Designing a minibinder against a kinesin light chain

A tryptophan stands out from a helix near the start of the target, offering a broad ring for a binder to rest against. The target is kinesin light chain from Dothideomycetes, possibly just one domain of it, and the starting design is a helical minibinder of 65 residues. All structures and binding effects here are computed, not measured, and may be mistaken.

Target sequence: MEKNFATCYFLIWKYAASLYADGEWKRSGELFAQIKDTSLRVLGEEHPSTLTSMANLASTFWNQGRWKEAEELFVQVKDTSLRVLGEEHPDTLISIANLAAIWKGQDRDDDALQ

Starting binder: MNIRYYRRRLKSAILNFDEDAATKVLSDFSKAAKDDGDDSDEAIGLSVFMKNVILTMKIFHKIFN

That tryptophan is target W13, on a largely helical surface that faces the binder's first and third helices. Every edit is to the binder, and each variant is compared with the parent, the best design so far.

Problem: What do D39N, I44M and F49I do to the starting design?

Solution: The variant ranks far worse. In the parent, loop residue D39 forms a salt bridge with target R108. On the third helix, I44 meets target W62 and A101, while F49 nestles among target A17, Y20, F32, N56 and S59. The variant cannot be placed reliably, so its contacts are unknown, but losing a charge and a large ring could both be costly.

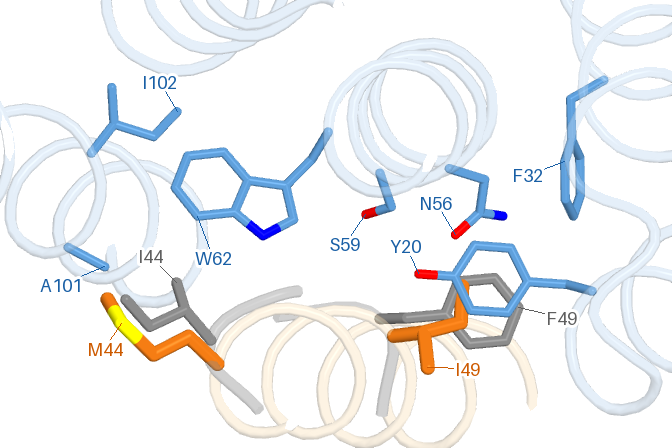
F49I and I44M near target Y20, F32, W62 and A101, with old side chains gray, new ones orange and target residues blue. Here and below, any dashes link polar atoms that lie close in one sampled model; a bond that most other predictions lack is treated as absent in the text.

Problem: How does a variant with L15I, V48I and L55K fare?

Solution: Predicted binding is stronger, and this becomes the parent. I15, on the first helix, keeps the backbone hydrogen bond to target K14. On the third helix, I48 retains target F74 and N98 and also reaches I102, while K55 trades a hydrophobic contact with target I94 for a salt bridge with D91. Fuller packing and charge pairing may both help.

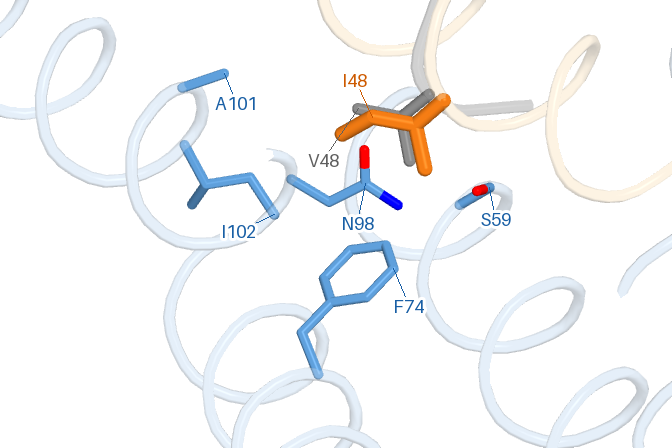
V48I beside target F74, N98 and I102.

Problem: What follows from K11A with D41K?

Solution: The pair is predicted to weaken binding. Alanine at first-helix position 11 gives up the salt bridge to target D22 and only grazes the surface. K41, on the third helix, stays against target W62 and W67 and gains a salt bridge with D109, which apparently does not compensate.

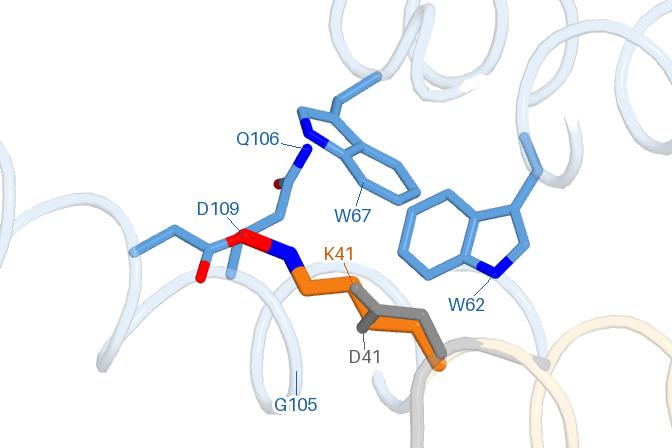
D41K near target W62, W67 and D109.

Problem: Where do I14T, L46A and K55P leave the design?

Solution: It is much less likely to bind, by the model. T14, on the first helix, keeps target W13 and K14 but loses A17. A46 gains a backbone hydrogen bond to target Y20. P55 gives up the bridge to target D91 for contact with I94, and since proline cannot donate a backbone hydrogen bond, it may also distort the third helix.

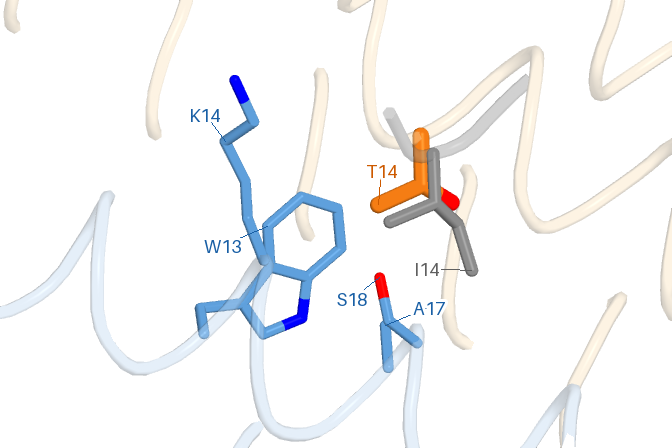
I14T beside target W13, K14 and A17.

Problem: Suppose the edits are D39Y, D41E and L46N?

Solution: Predicted binding is far weaker. Tyrosine at 39 loses the salt bridge to target R108 and finds no lasting partner. E41 preserves the contacts with target W62 and W67, and N46, like the leucine, only skims the target. The missing loop charge is the likeliest cause.

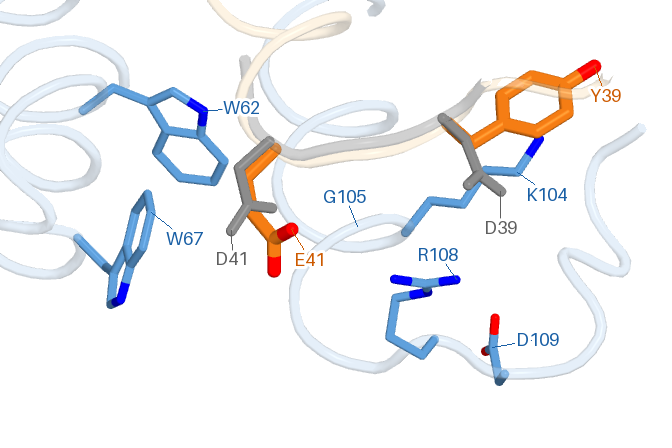
D41E and D39Y near target W62, W67 and R108.

Problem: What is the effect of D38V, S47G and I59M?

Solution: These edits are predicted to boost binding, and all are carried forward. Late in the third helix, the longer, flexible M59 adds target Y9 and S49 to isoleucine's contact with P48. Binder D41 also gains a salt bridge with target R108. Positions 38 and 47 make no lasting target contact before or after, though they could act indirectly.

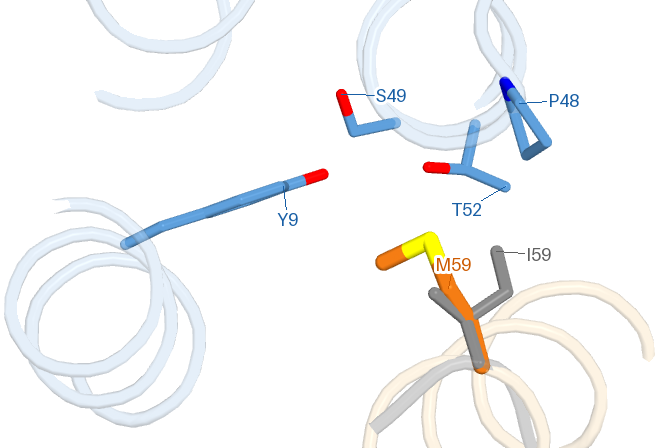
I59M among target Y9, P48 and S49.

Problem: How do D41N and I44W compare with the parent?

Solution: Together they rank worse. Neutral N41 keeps its backbone hydrogen bond to target W62 and escapes the like charge of D109, but forfeits the bridge to R108. W44 lies against target A101 and G105, no longer touching W62. The large ring may suit this spot less well than isoleucine.

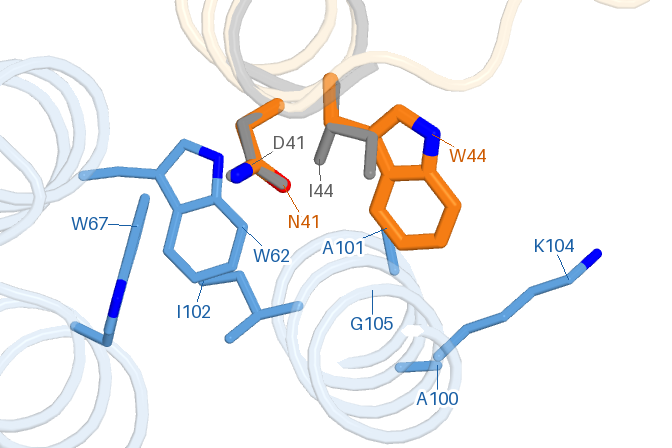
D41N and I44W near target W62, W67, A101 and G105.

Problem: What comes of F17Y, K55T and F60V?

Solution: They are predicted to diminish binding sharply. Binder F17, in a loop, and F60, on the third helix, both lean on target F10 and W13, with F60 also reaching Y9. Their replacements keep only F10, and T55 cannot form a salt bridge with target D91. Thinner aromatic packing and the lost charge pair probably share the blame.

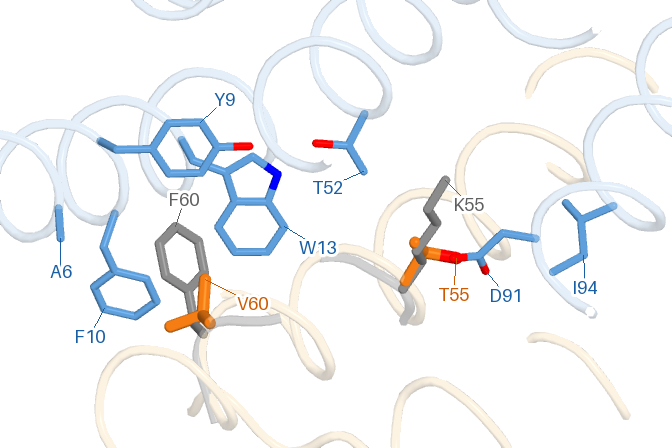
F60V and K55T near target Y9, F10, W13 and D91.

Problem: Do N52M and T56Q change the prediction?

Solution: Predicted binding is about the same, so the parent stays. Midway along the third helix, M52 exchanges a hydrogen bond to target N56 for contact with T52 and A55. Q56 stays on target W13 and adds a hydrogen bond to Y9, while binder M59 loses touch with Y9. Gains and losses may cancel.

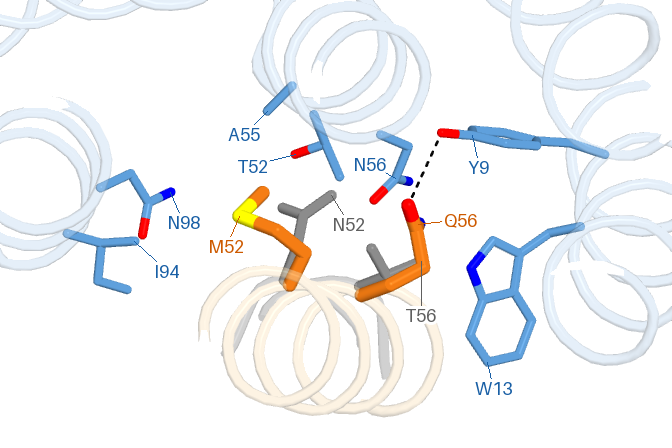
N52M and T56Q near target Y9, W13, T52 and A55.

Problem: What about D39R with M57P?

Solution: This variant ranks far worse. R39 puts a positive charge where aspartate paired with target R108, and instead hydrogen-bonds to the backbone of target K104. P57 loses methionine's contact with target W13, as do binder I14 and F17. Either the reversed charge or a proline within the helix could explain the drop.

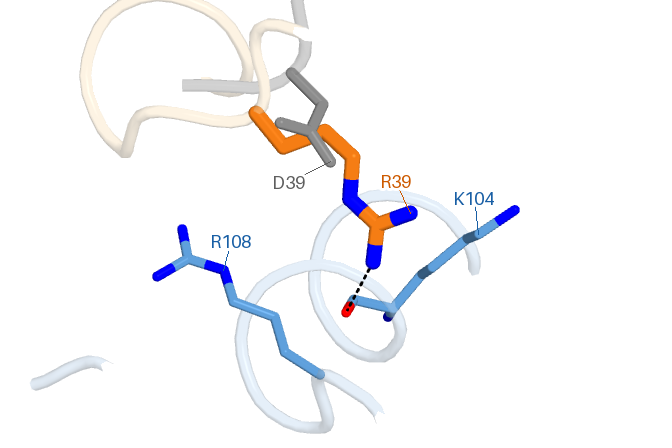
D39R near target K104 and R108.

Problem: How does the design respond to K11H and K51L?

Solution: By the model, it is far less likely to bind. H11 touches target S18 and A21, but histidine is shorter than lysine and usually uncharged, and the bridge to target D22 disappears. Position 51 only brushes target I94 and N98 either way. As with K11A, the lost salt bridge is the natural suspect.

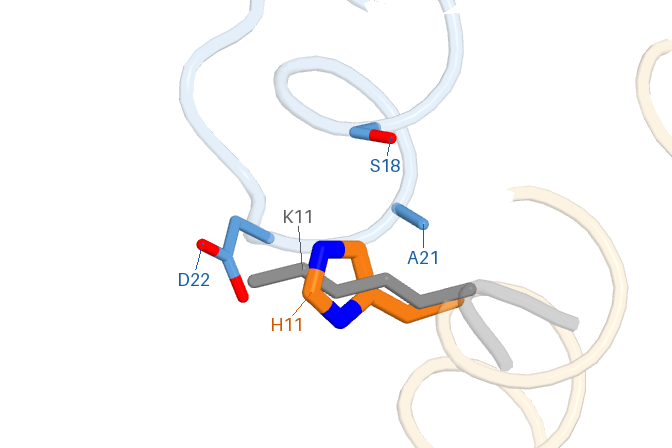
K11H beside target S18, A21 and D22.

Problem: What happens with E42K and I48V?

Solution: Predicted binding is weaker. K42, early in the third helix, loses glutamate's contact with target W25. Valine at 48, a carbon smaller, falls short of target I102, and the bridge from binder K55 to target D91 also goes. This fits the idea that isoleucine fills its hollow better, though E42K may contribute.

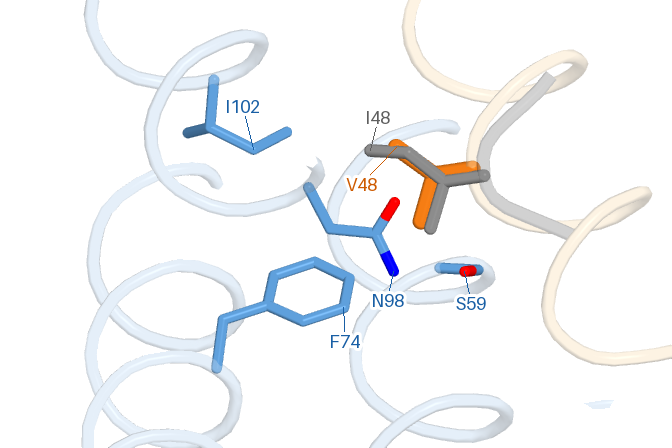
I48V beside target F74, N98 and I102.

Problem: How does I14V with F64Y rank?

Solution: It ranks worse. V14 touches target W13, K14 and A17, just as isoleucine does. Near the binder's end, Y64 keeps target A6 and gains hydrogen bonds to A6 and T7, but leaves F10. Those bonds may not repay the lost ring contact, or the smaller valine may fit more loosely.

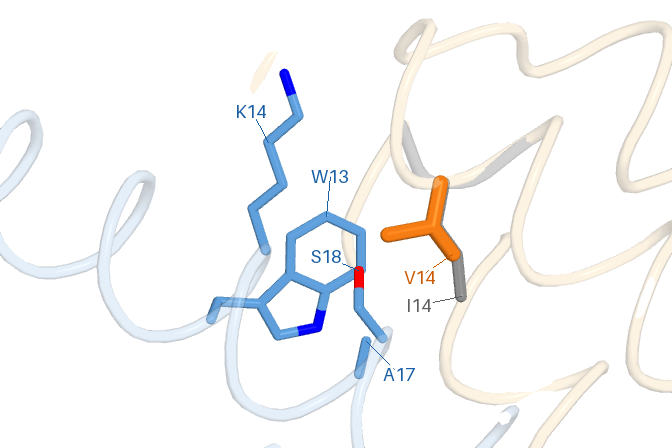
I14V beside target W13, K14 and A17.

Problem: What results from E42A, F49N and V53F?

Solution: They are predicted to weaken binding greatly. A42 loses target W25. Small, polar N49 keeps target Y20 and hydrogen-bonds to S59, but withdraws from A17, F32 and N56. One helical turn along, F53 spreads from target W13 onto those vacated residues. A ring supplied from 53 seems a poor substitute for one at 49.

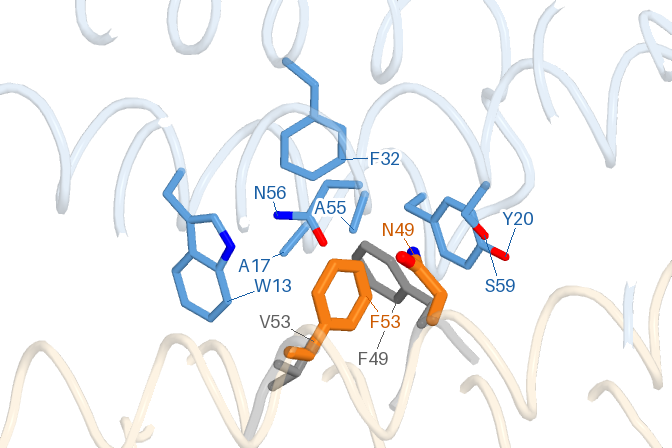
F49N and V53F among target W13, A17, Y20, F32 and S59.

Problem: And I15Q with D41E?

Solution: The ranking is essentially unchanged, and the parent is kept. Q15 makes the same hydrogen bond to target K14, which uses the binder's backbone and so asks little of the side chain. E41 holds target W62 and adds W67, but lacks the bridge to R108. This tolerance suggests that D41E was not the main trouble when combined with D39Y and L46N.

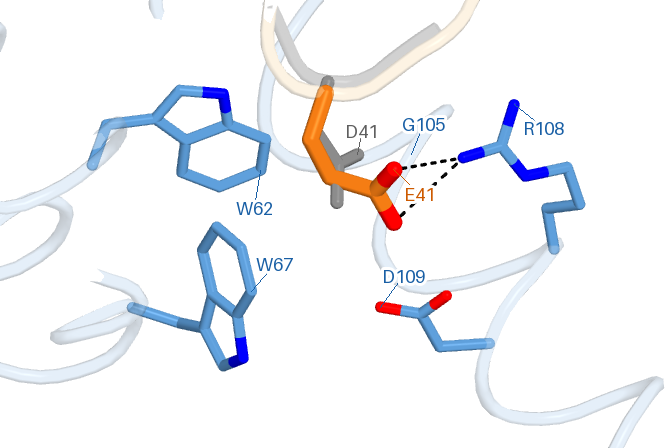
D41E near target W62, W67, R108 and D109.

Problem: What do M59I and F64L bring?

Solution: Binding is less likely, by the model. I59 keeps target P48 but lets go of Y9 and S49, while L64 keeps target F10 and loses A6. Both edits thin the packing at the end of the third helix, so either could be responsible.

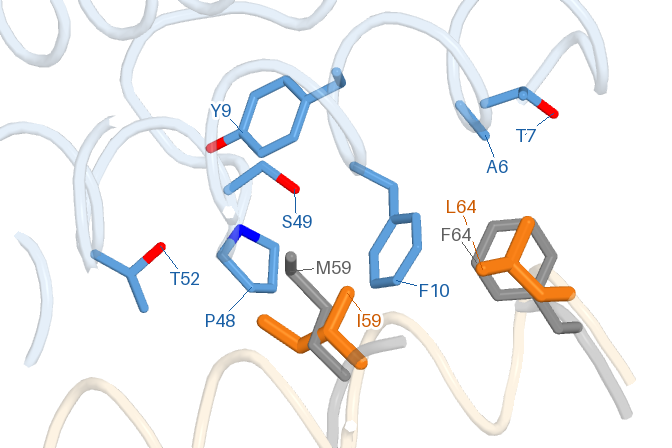
M59I and F64L near target A6, Y9, F10 and P48.

Problem: How does T56Q fare alongside M59I?

Solution: Predicted binding is stronger, making this the new parent. Q56 keeps threonine's contact with target W13, and its longer amide side chain hydrogen-bonds to target S49 and T52. I59 again touches only target P48, perhaps leaving room at S49 for the glutamine. Neither edit was part of a gain with its earlier partner, so their value appears to depend on context.

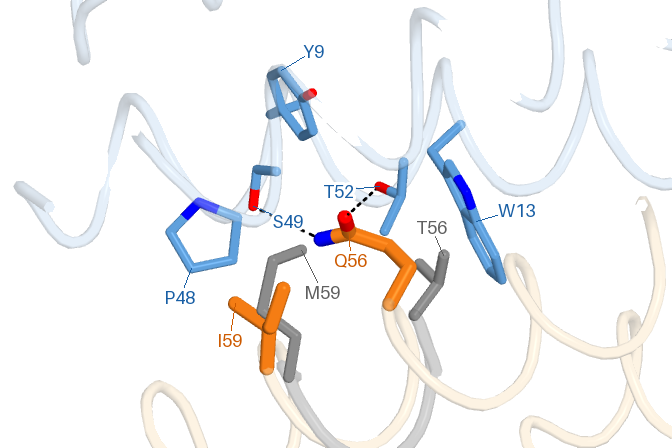
T56Q and M59I near target W13, P48, S49 and T52.

Problem: What is the outcome of I44Y, V53F and F64V?

Solution: The variant ranks much worse. Like tryptophan before it, Y44 leaves target W62 for G105, and binder D39 loses its hold on target R108. F53 adds target A17 to W13, while V64 loses both A6 and F10. Extra bulk at 44 and 53 may unseat the helix just as its end loses an anchor.

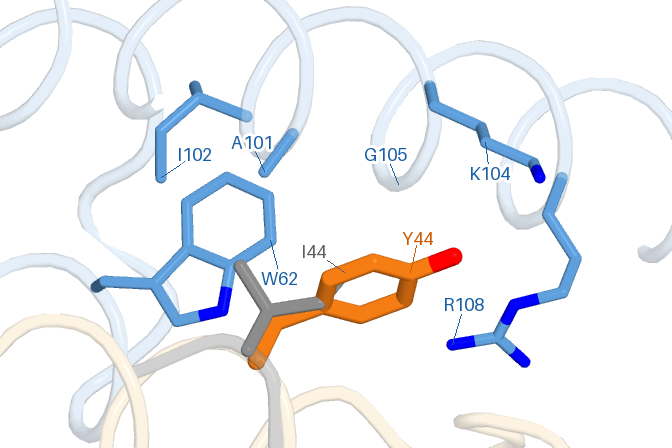
I44Y near target W62, A101, G105 and R108.

Problem: What do F49M, Q56S and I63M do?

Solution: They are predicted to diminish binding greatly. M49 keeps target Y20, F32 and N56 but misses A17 and S59, suggesting that a flexible chain fills this pocket less well than a ring. Short S56 hydrogen-bonds to target W13 instead of S49 and T52. M63 adds target Y9 to its contact with M1, apparently too little to compensate.

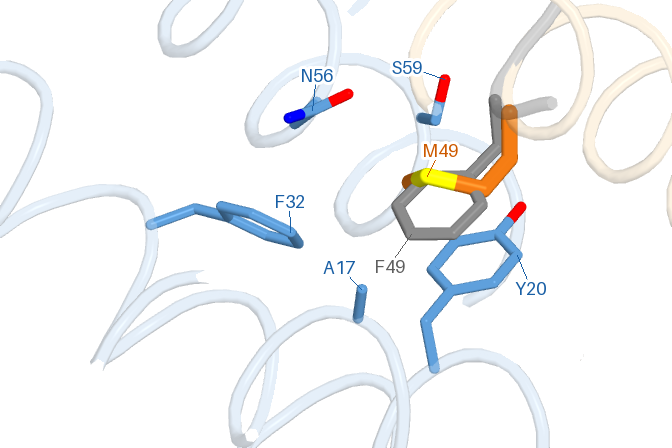
F49M among target A17, Y20, F32, N56 and S59.

The best design overall is the parent made with T56Q and M59I. It ranks far better than the start, has a confidently modelled interface, and carries L15I, D38V, S47G, V48I, L55K and T56Q, with position 59 back at isoleucine.

Final binder: MNIRYYRRRLKSAIINFDEDAATKVLSDFSKAAKDDGVDSDEAIGLGIFMKNVIKQMKIFHKIFN

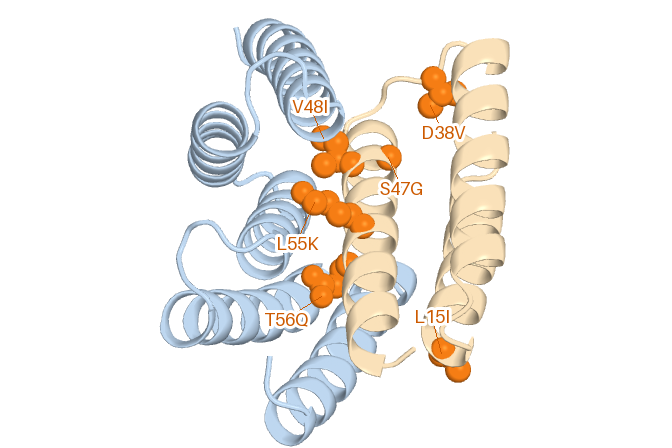
The final complex, with the target pale blue, the binder pale orange and side chains that differ from the start as orange spheres.

Since edits always come in groups, preferences at single positions are inferences. The predictions favor a hydrophobic core: binder F49 in the pocket by target Y20 and F32, and F17, F60 and F64 around target F10. They favor compact aliphatic side chains elsewhere, with I14 by target A17, I44 by target W62, I48 reaching target I102, and V53 joining M57 against target W13.

Around that core, the predictions favor complementary charges: binder K11 for target D22, K55 for target D91, and D39 for target R108. Glutamine at 56, paired with isoleucine at 59, suits target S49 and T52, while position 15 appears tolerant. They disfavor removing those charges, replacing the phenylalanines, putting large rings at 44 or 53, and placing proline in the third helix.